The starting design was a nanobody set against a bacterial DUF1653 domain-containing protein, on a surface made mostly of beta strands.

Target sequence: MVHREMSTIKPGIYKHYKNKNYKVLCEATHSESGETVVVYQCLYGDNSIWVRPKEMFLELVAVDGIKIPRFAYVSAVDEK

Starting nanobody: DVQLVESGGGLVQAGGSLRLSCAASGFTYDSYYDYWGRQAPGKGREWVSGIDSVDGLTAYASSVKGRFTISRDNAKNTLYLQMNNLKPEDTALYYCARIDYSHNYYPIRYWGQGTQVTVSS

Co-folded model of the target and the binder:
Amino acid sequence: MVHREMSTIKPGIYKHYKNKNYKVLCEATHSESGETVVVYQCLYGDNSIWVRPKEMFLELVAVDGIKIPRFAYVSAVDEK
Amino acid sequence: DVQLVESGGGLVQAGGSLRLSCAASGFTYDSYYDYWGRQAPGKGREWVSGIDSVDGLTAYASSVKGRFTISRDNAKNTLYLQMNNLKPEDTALYYCARIDYSHNYYPIRYWGQGTQVTVSS
């Protein structure tokens, strides 16, 4: 585990390791478990909104023999 | 005109230390993931350690955890790997790599040519 005491996840456009893009909206607290979750929206298909525990959002995954971020920050979102 | 250049390799006795450097030039973007890999003679490539440019999170292969430390000096645009308590098993060609996420729709991967580390028993 390489992330504890980290600042709030940066909102913006993120790229999943399978090359799909997502918009990270915010962090939230799960009312039952107390865990911090990341709220994000698919930028493809039906544009559905999903959550994932922050720890799992930030983890590395093995791809072609290397470990890379599951979600990598790409850019800010211009909301205006 | 983008370039990654490794240095700092050499011959060292088991138990010794080396510090590898990877100088990056020609990059104009600020969202990327840097990592060190290594390749021993007759073996496949092994991911060693990575660092994210945005939040500075680090990760290590289990074989080097506690012995190696990855770091980055943004002012010098240079990635480092401090290697302590080196073992003969650490003998390999060490290379740095960058995955650039900020450039376009597709991540662009860059690799250096590598620097040789040889650990004698």

Every structure and binding effect described here was computed, and none was measured. Residues are numbered sequentially along each chain, not by an antibody scheme.

In CDR1, Ser31 and Tyr33 hydrogen-bonded to the target backbone at Tyr73 and Lys67, respectively, while Tyr35 lay against target Ile66. Framework Trp47 covered target Leu60, Ile66 and Lys67. From CDR2, Val54, Leu57 and Ala59 met target Tyr73, Leu58 and Leu60. In CDR3, Tyr101 rested on target Ala72, and Tyr105 and Pro107 engaged target Lys15.

Each step was compared with the parent sequence, meaning the best design up to that point.

## Step 1: Y101W

With Y101W, the nanobody was predicted to bind far more weakly. Tyr101 had sat against target Ala72, and the tryptophan variant could not be placed reliably. The larger indole may not fit where a phenol ring did.

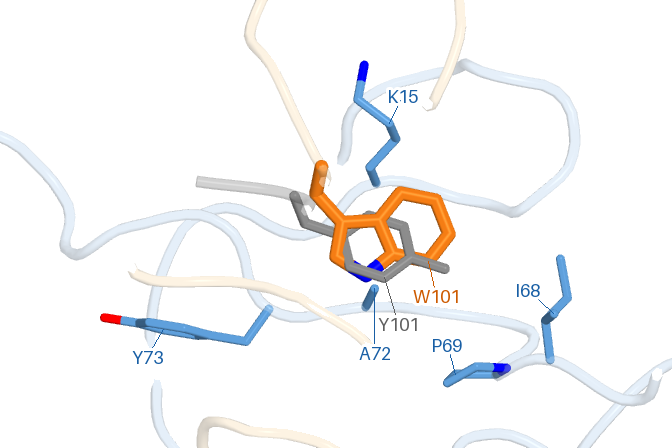
Y101W near target Lys15, Pro69 and Ala72, with the old side chain gray, the new one orange and target residues blue. These views use one predicted model apiece and draw its polar contacts as dashes; the description keeps to bonds found in a majority of the models.

## Step 2: P107L

The CDR3 replacement P107L underperformed by a wide margin in silico. Pro107 had leaned on target Lys15, and with leucine no dependable binding mode emerged. Proline restricts its own backbone, so losing it may have loosened the loop as well as altering that contact.

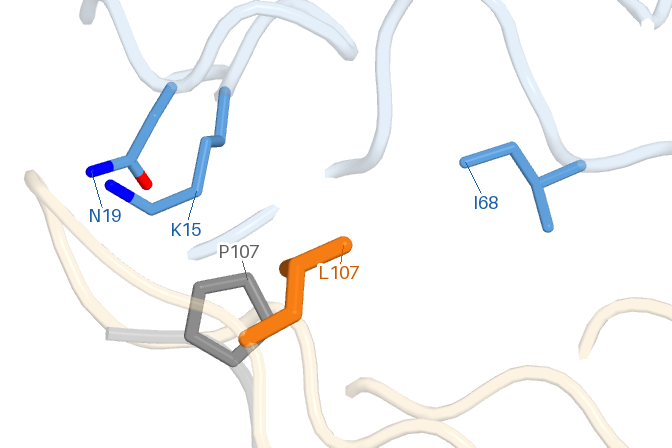
P107L laid onto the parent's pose, beside target Lys15, Asn19 and Ile68.

## Step 3: Y33R

Y33R made binding much less likely, by the model. Besides bonding to the backbone of target Lys67, Tyr33 had lain along Lys67, Ile68 and Pro69. The arginine variant had no trustworthy placement. A flexible, positive side chain is plausibly a poor substitute for a ring on this largely nonpolar stretch next to a lysine.

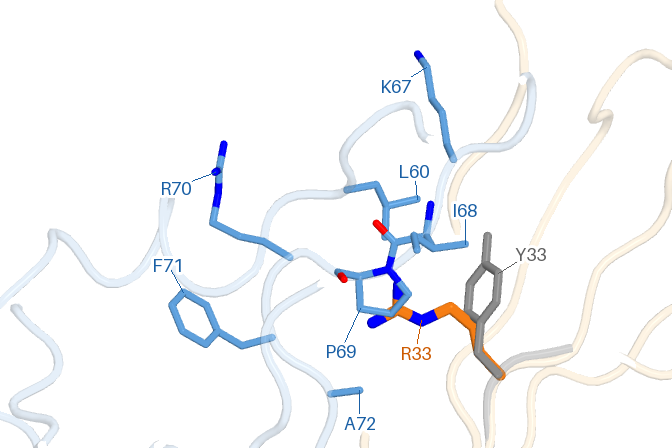
Y33R overlaid on the parent's pose, with target Leu60, Lys67, Ile68 and Pro69.

## Step 4: Y106P

The Y106P variant was expected to be a far weaker binder. Tyr106 in CDR3 had only grazed target Asn19, so lost contact hardly explains why the complex became uncertain. Proline removes a backbone NH and, directly before binder Pro107, may have forced an unsuitable loop shape.

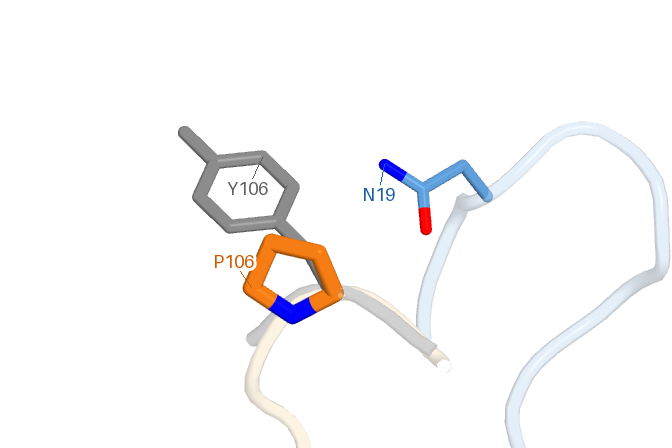
Y106P laid onto the parent's pose, next to target Asn19.

## Step 5: P107Y

P107Y was predicted to bind much more weakly. The proline's fit against target Lys15 gave way to an unresolved binding mode. An aromatic side chain fared as badly as leucine had, suggesting that proline's compactness or rigidity mattered.

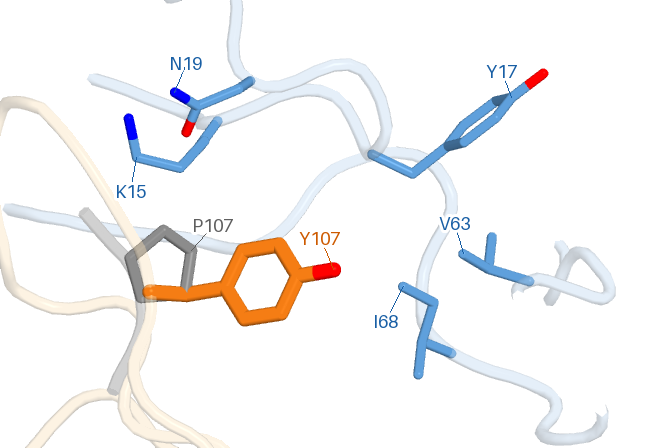
P107Y overlaid on the parent's pose, near target Lys15, Tyr17 and Asn19.

## Step 6: T58S and Y105D

Together, T58S and Y105D greatly underperformed in silico. Thr58 in CDR2 had no lasting target contact, whereas Tyr105 had hydrogen-bonded through its backbone to target Lys15. The variant could not be positioned with confidence, and neither replacement can be blamed alone. The starting design remained the parent sequence.

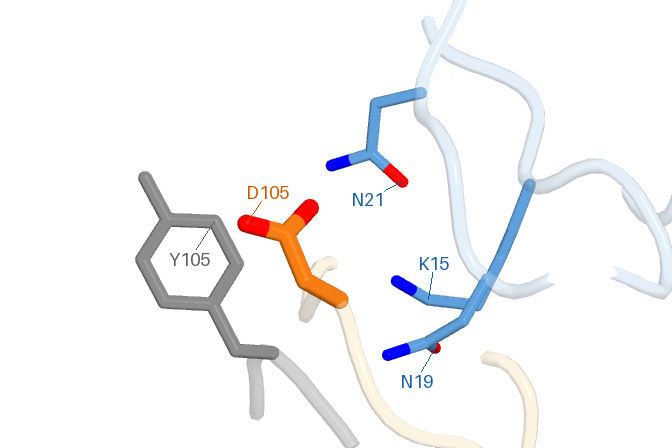
Y105D laid onto the parent's pose, with target Lys15, Asn19 and Asn21.

## Step 7: H103I and Y106T

With H103I and Y106T in CDR3, the design was predicted to bind far more tightly. His103 had made no consistent contact, but the backbone of Ile103 hydrogen-bonded to target Asn21. Thr106 hydrogen-bonded to target Asn19, which the tyrosine had merely brushed. A hydroxyl held close to the backbone seems well placed for that amide.

Elsewhere, binder Tyr101 gained contact with target Lys15, and Ser102 took over from Tyr105 in making a backbone hydrogen bond to it. Binder Ser31 traded its packing against target Tyr73 for a bond to the Val74 backbone. CDR3 appeared to have reseated, with the credit belonging to the pair. Both replacements were carried forward.

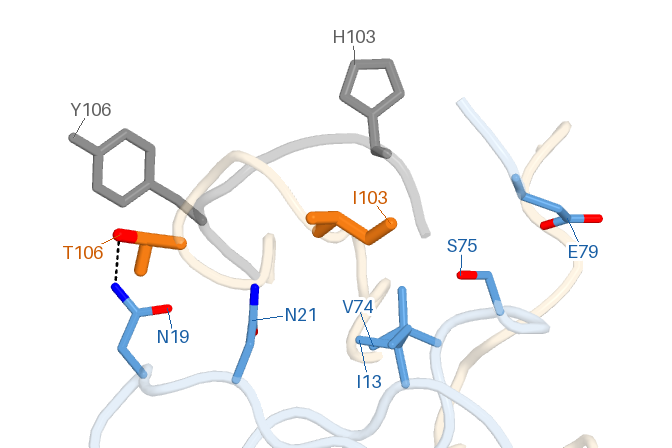
H103I and Y106T near target Ile13, Asn19 and Asn21, with the old binder laid onto the new pose.

## Step 8: I103L and R109N

I103L with R109N performed about like the new parent in silico, and neither was kept. Leu103 preserved the bond to target Asn21, as befits a backbone interaction. Arg109 in CDR3 had skimmed target Val63, Ile66 and Ile68, while asparagine skimmed only Ile66. Binder Ser31 lost its bond to target Val74 without evident cost.

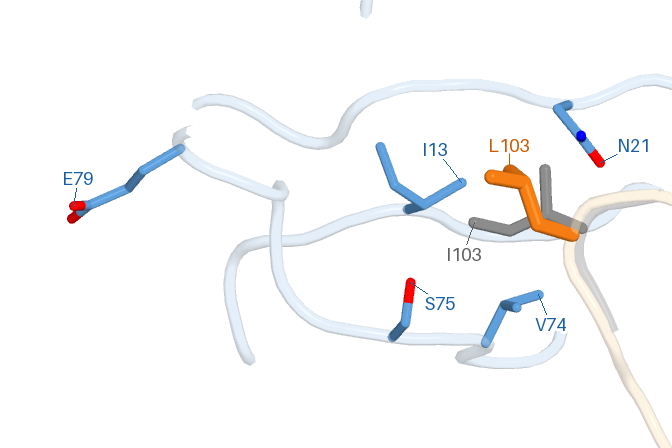
I103L beside target Ile13, Asn21 and Val74.

## Step 9: S102Q and R109T

S102Q plus R109T was expected to be a comparable binder, so the parent stayed. Gln102 retained the backbone bond to target Lys15, and Thr109 made no persistent contact. Binder Ser31 regained packing against target Tyr73 but lost its Val74 bond. Binder Ile103 met target Ile13, and Tyr105 bonded to target Lys15 again. These added contacts brought no clear benefit.

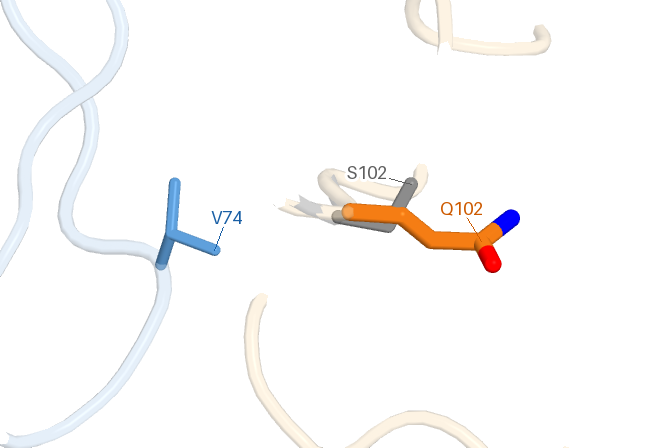
S102Q next to target Val74.

## Step 10: D52Q

D52Q in CDR2 outperformed the parent in silico. Asp52 had not engaged the target steadily, whereas glutamine reached target Pro69. A longer, uncharged side chain probably suits that nonpolar ring better than a carboxylate, which is costly to remove from water. Although binder Ser31 lost its bond to target Val74, this variant became the parent sequence.

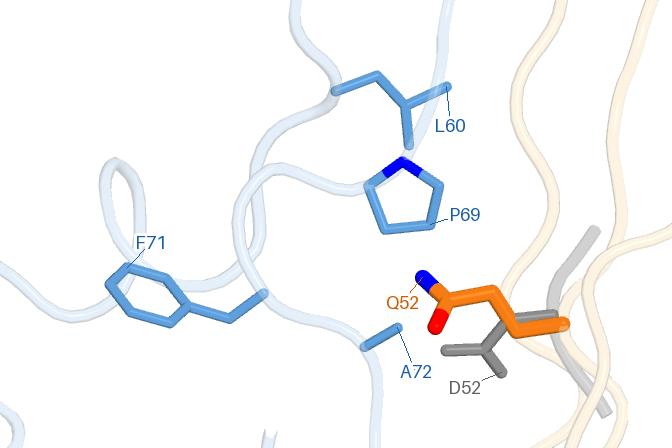
D52Q among target Leu60, Pro69, Phe71 and Ala72.

## Step 11: T106S

T106S left binding about equally likely, by the model. Serine kept the hydrogen bond to target Asn19 but lacked threonine's packing against it. The hydroxyl therefore seems more important than the methyl group. Threonine was retained.

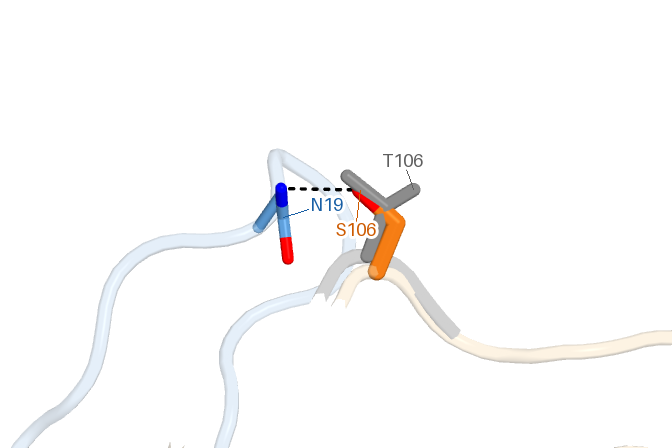
T106S beside target Asn19.

## Step 12: Q52I

The Q52I variant was predicted to bind about as tightly as its parent. Isoleucine rested against target Pro69 as glutamine had, suggesting that this position needed nonpolar contact more than an amide. Gln52 stayed.

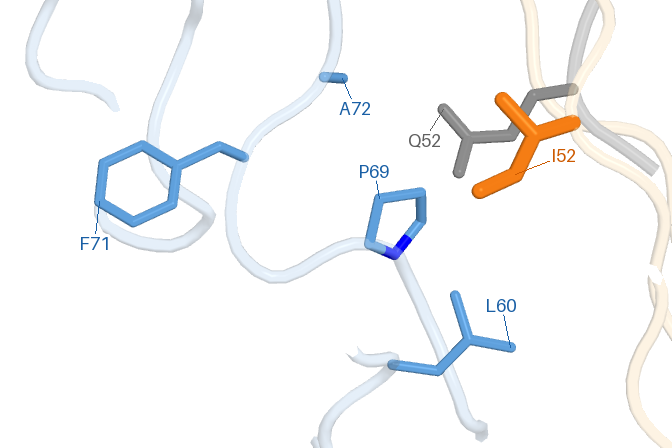
Q52I near target Leu60, Pro69 and Phe71.

## Step 13: Y33W and V54L

Combining Y33W and V54L gave what was expected to be a weaker binder, and the pair was dropped. Trp33 kept the bond to the target's Lys67 backbone and the contacts with Ile68 and Pro69, but lay against Leu60 instead of Lys67. Leu54 met target Tyr73 as valine had. Binder Gln52 lost contact with target Pro69, so added bulk at either position may have crowded it.

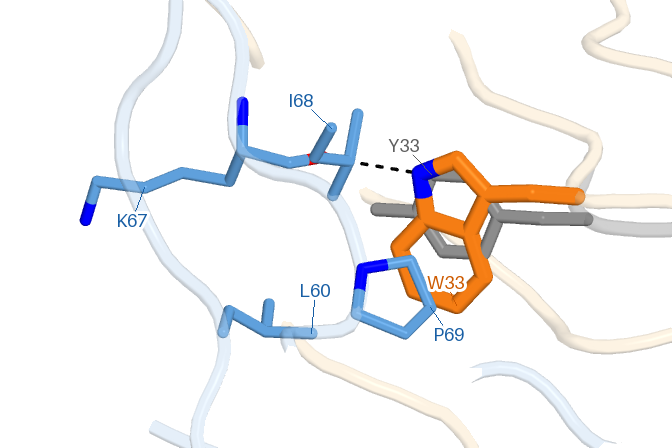
Y33W with target Leu60, Lys67, Ile68 and Pro69.

## Step 14: L57Y

L57Y in CDR2 roughly matched the parent in silico and was not adopted. In this parent, Leu57 lay against target Arg4, and tyrosine touched both His3 and Arg4. Chain ends are often mobile, which may be why extra contact near the target's N-terminus counted for little.

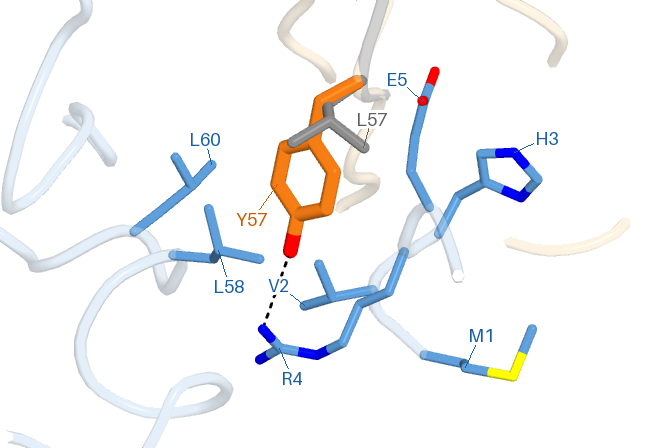
L57Y near target His3, Arg4 and Leu58.

## Step 15: D55L

With D55L, the nanobody was expected to be a stronger binder. Asp55 in CDR2 had only brushed target Arg4, while leucine settled against target Lys10 and Tyr73. Lysine's methylene chain and tyrosine's ring both offer nonpolar surface, which plausibly favored leucine despite the nearby positive charges. Leu55 joined the parent sequence.

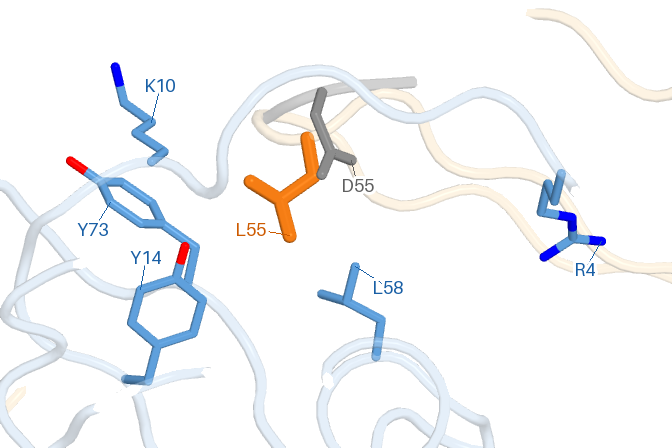
D55L among target Arg4, Lys10 and Tyr73.

## Step 16: I103E

I103E was predicted to bind with similar strength, and isoleucine stayed. The backbone of Ile103 had bonded to target Lys15 and Asn21 in this parent. Glutamate kept the Asn21 bond, lost the one to Lys15 and leaned on target Ile13. A hydrophobic side chain was apparently not required here.

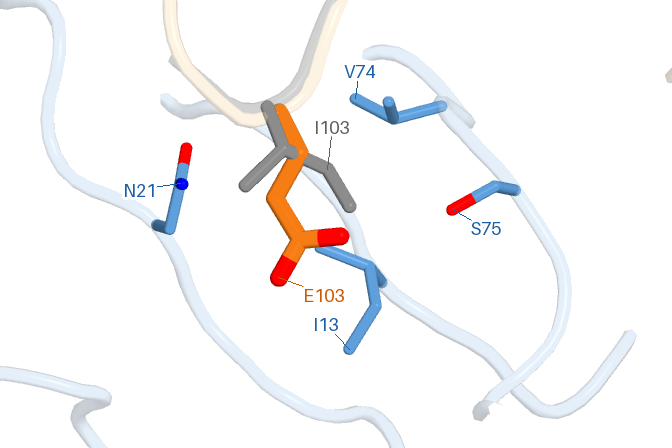
I103E beside target Ile13, Asn21 and Val74.

## Step 17: Q52V

Q52V was less likely to bind, by the model, and was set aside. Where glutamine had rested on target Pro69, valine only grazed Pro69 and Leu60. Binder Tyr33 gained contact with target Leu60, but Val54 and Leu55 both left target Lys10, and Leu55 also left Tyr73. Since isoleucine had been tolerated in an earlier parent, insufficient reach seems a likelier cause than branching.

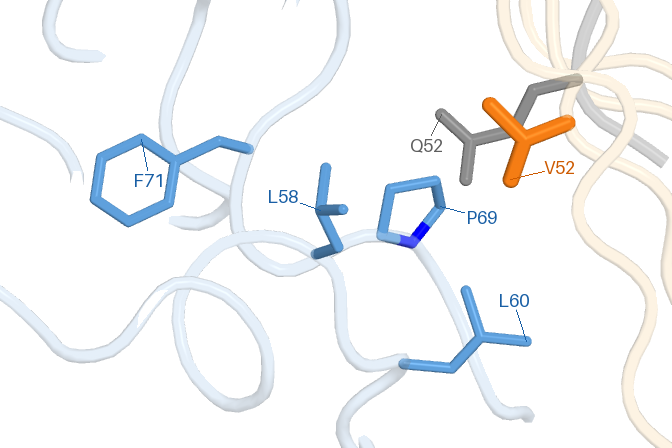
Q52V near target Leu58, Leu60 and Pro69.

## Step 18: I103G and P107W

I103G with P107W was predicted to bind far more weakly. Gly103 lost the backbone bonds to target Lys15 and Asn21. Trp107 bonded to the backbone of target Tyr17 but gave up proline's contact with Lys15. Binder Ser102 and Thr106 lost their bonds to target Lys15 and Asn19, and Ser31 its packing against Tyr73. Glycine's flexibility, the missing proline or both may have disrupted CDR3, and neither replacement was kept.

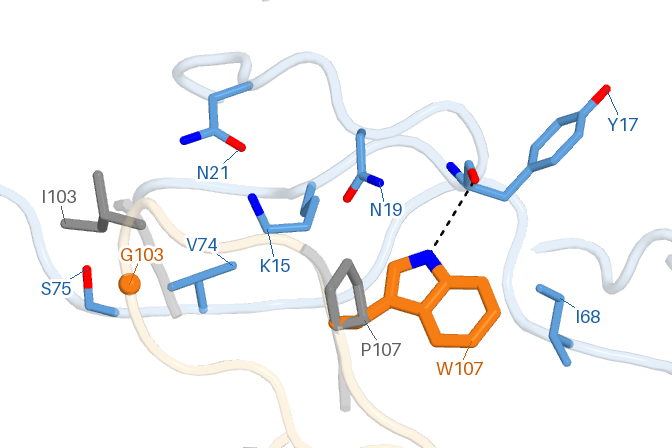
I103G and P107W with target Lys15, Tyr17, Asn19 and Asn21.

## The final design

The best variant came from step 15 and carried D52Q, D55L, H103I and Y106T. It was predicted to bind far more tightly than the start, with a confidently modelled interface.

Final sequence: DVQLVESGGGLVQAGGSLRLSCAASGFTYDSYYDYWGRQAPGKGREWVSGIQSVLGLTAYASSVKGRFTISRDNAKNTLYLQMNNLKPEDTALYYCARIDYSINYTPIRYWGQGTQVTVSS

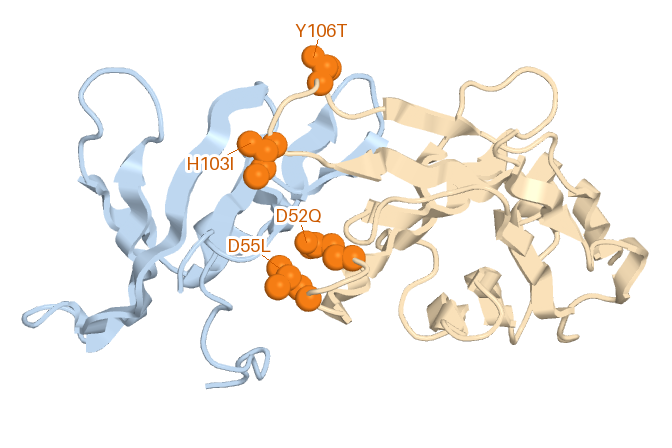
The whole final complex, with the target pale blue, the binder pale orange and side chains that differ from the start as orange spheres.

## What this target wants

The predictions favored aromatic cover for the target stretch from Ile66 to Pro69, supplied by binder Tyr33, Tyr35 and Trp47, though only Tyr33 was varied. In CDR2, they favored an uncharged residue at 52 long enough to reach target Pro69, such as glutamine or isoleucine, and leucine at 55 against target Lys10 and Tyr73.

In CDR3, they favored a loop presenting its backbone to target Lys15 and Asn21, with a small hydroxyl side chain at 106 for target Asn19, and Tyr101 and Pro107 against Lys15. Positions 102 and 109 appeared permissive, and 103 accepted isoleucine, leucine or glutamate.

The predictions argued against replacing Pro107, and against tryptophan at 101, arginine at 33, proline at 106, valine at 52 and aspartate at 52 or 55. T58S with Y105D, Y33W with V54L, and I103G with P107W were disfavored as pairs, leaving their individual effects unresolved.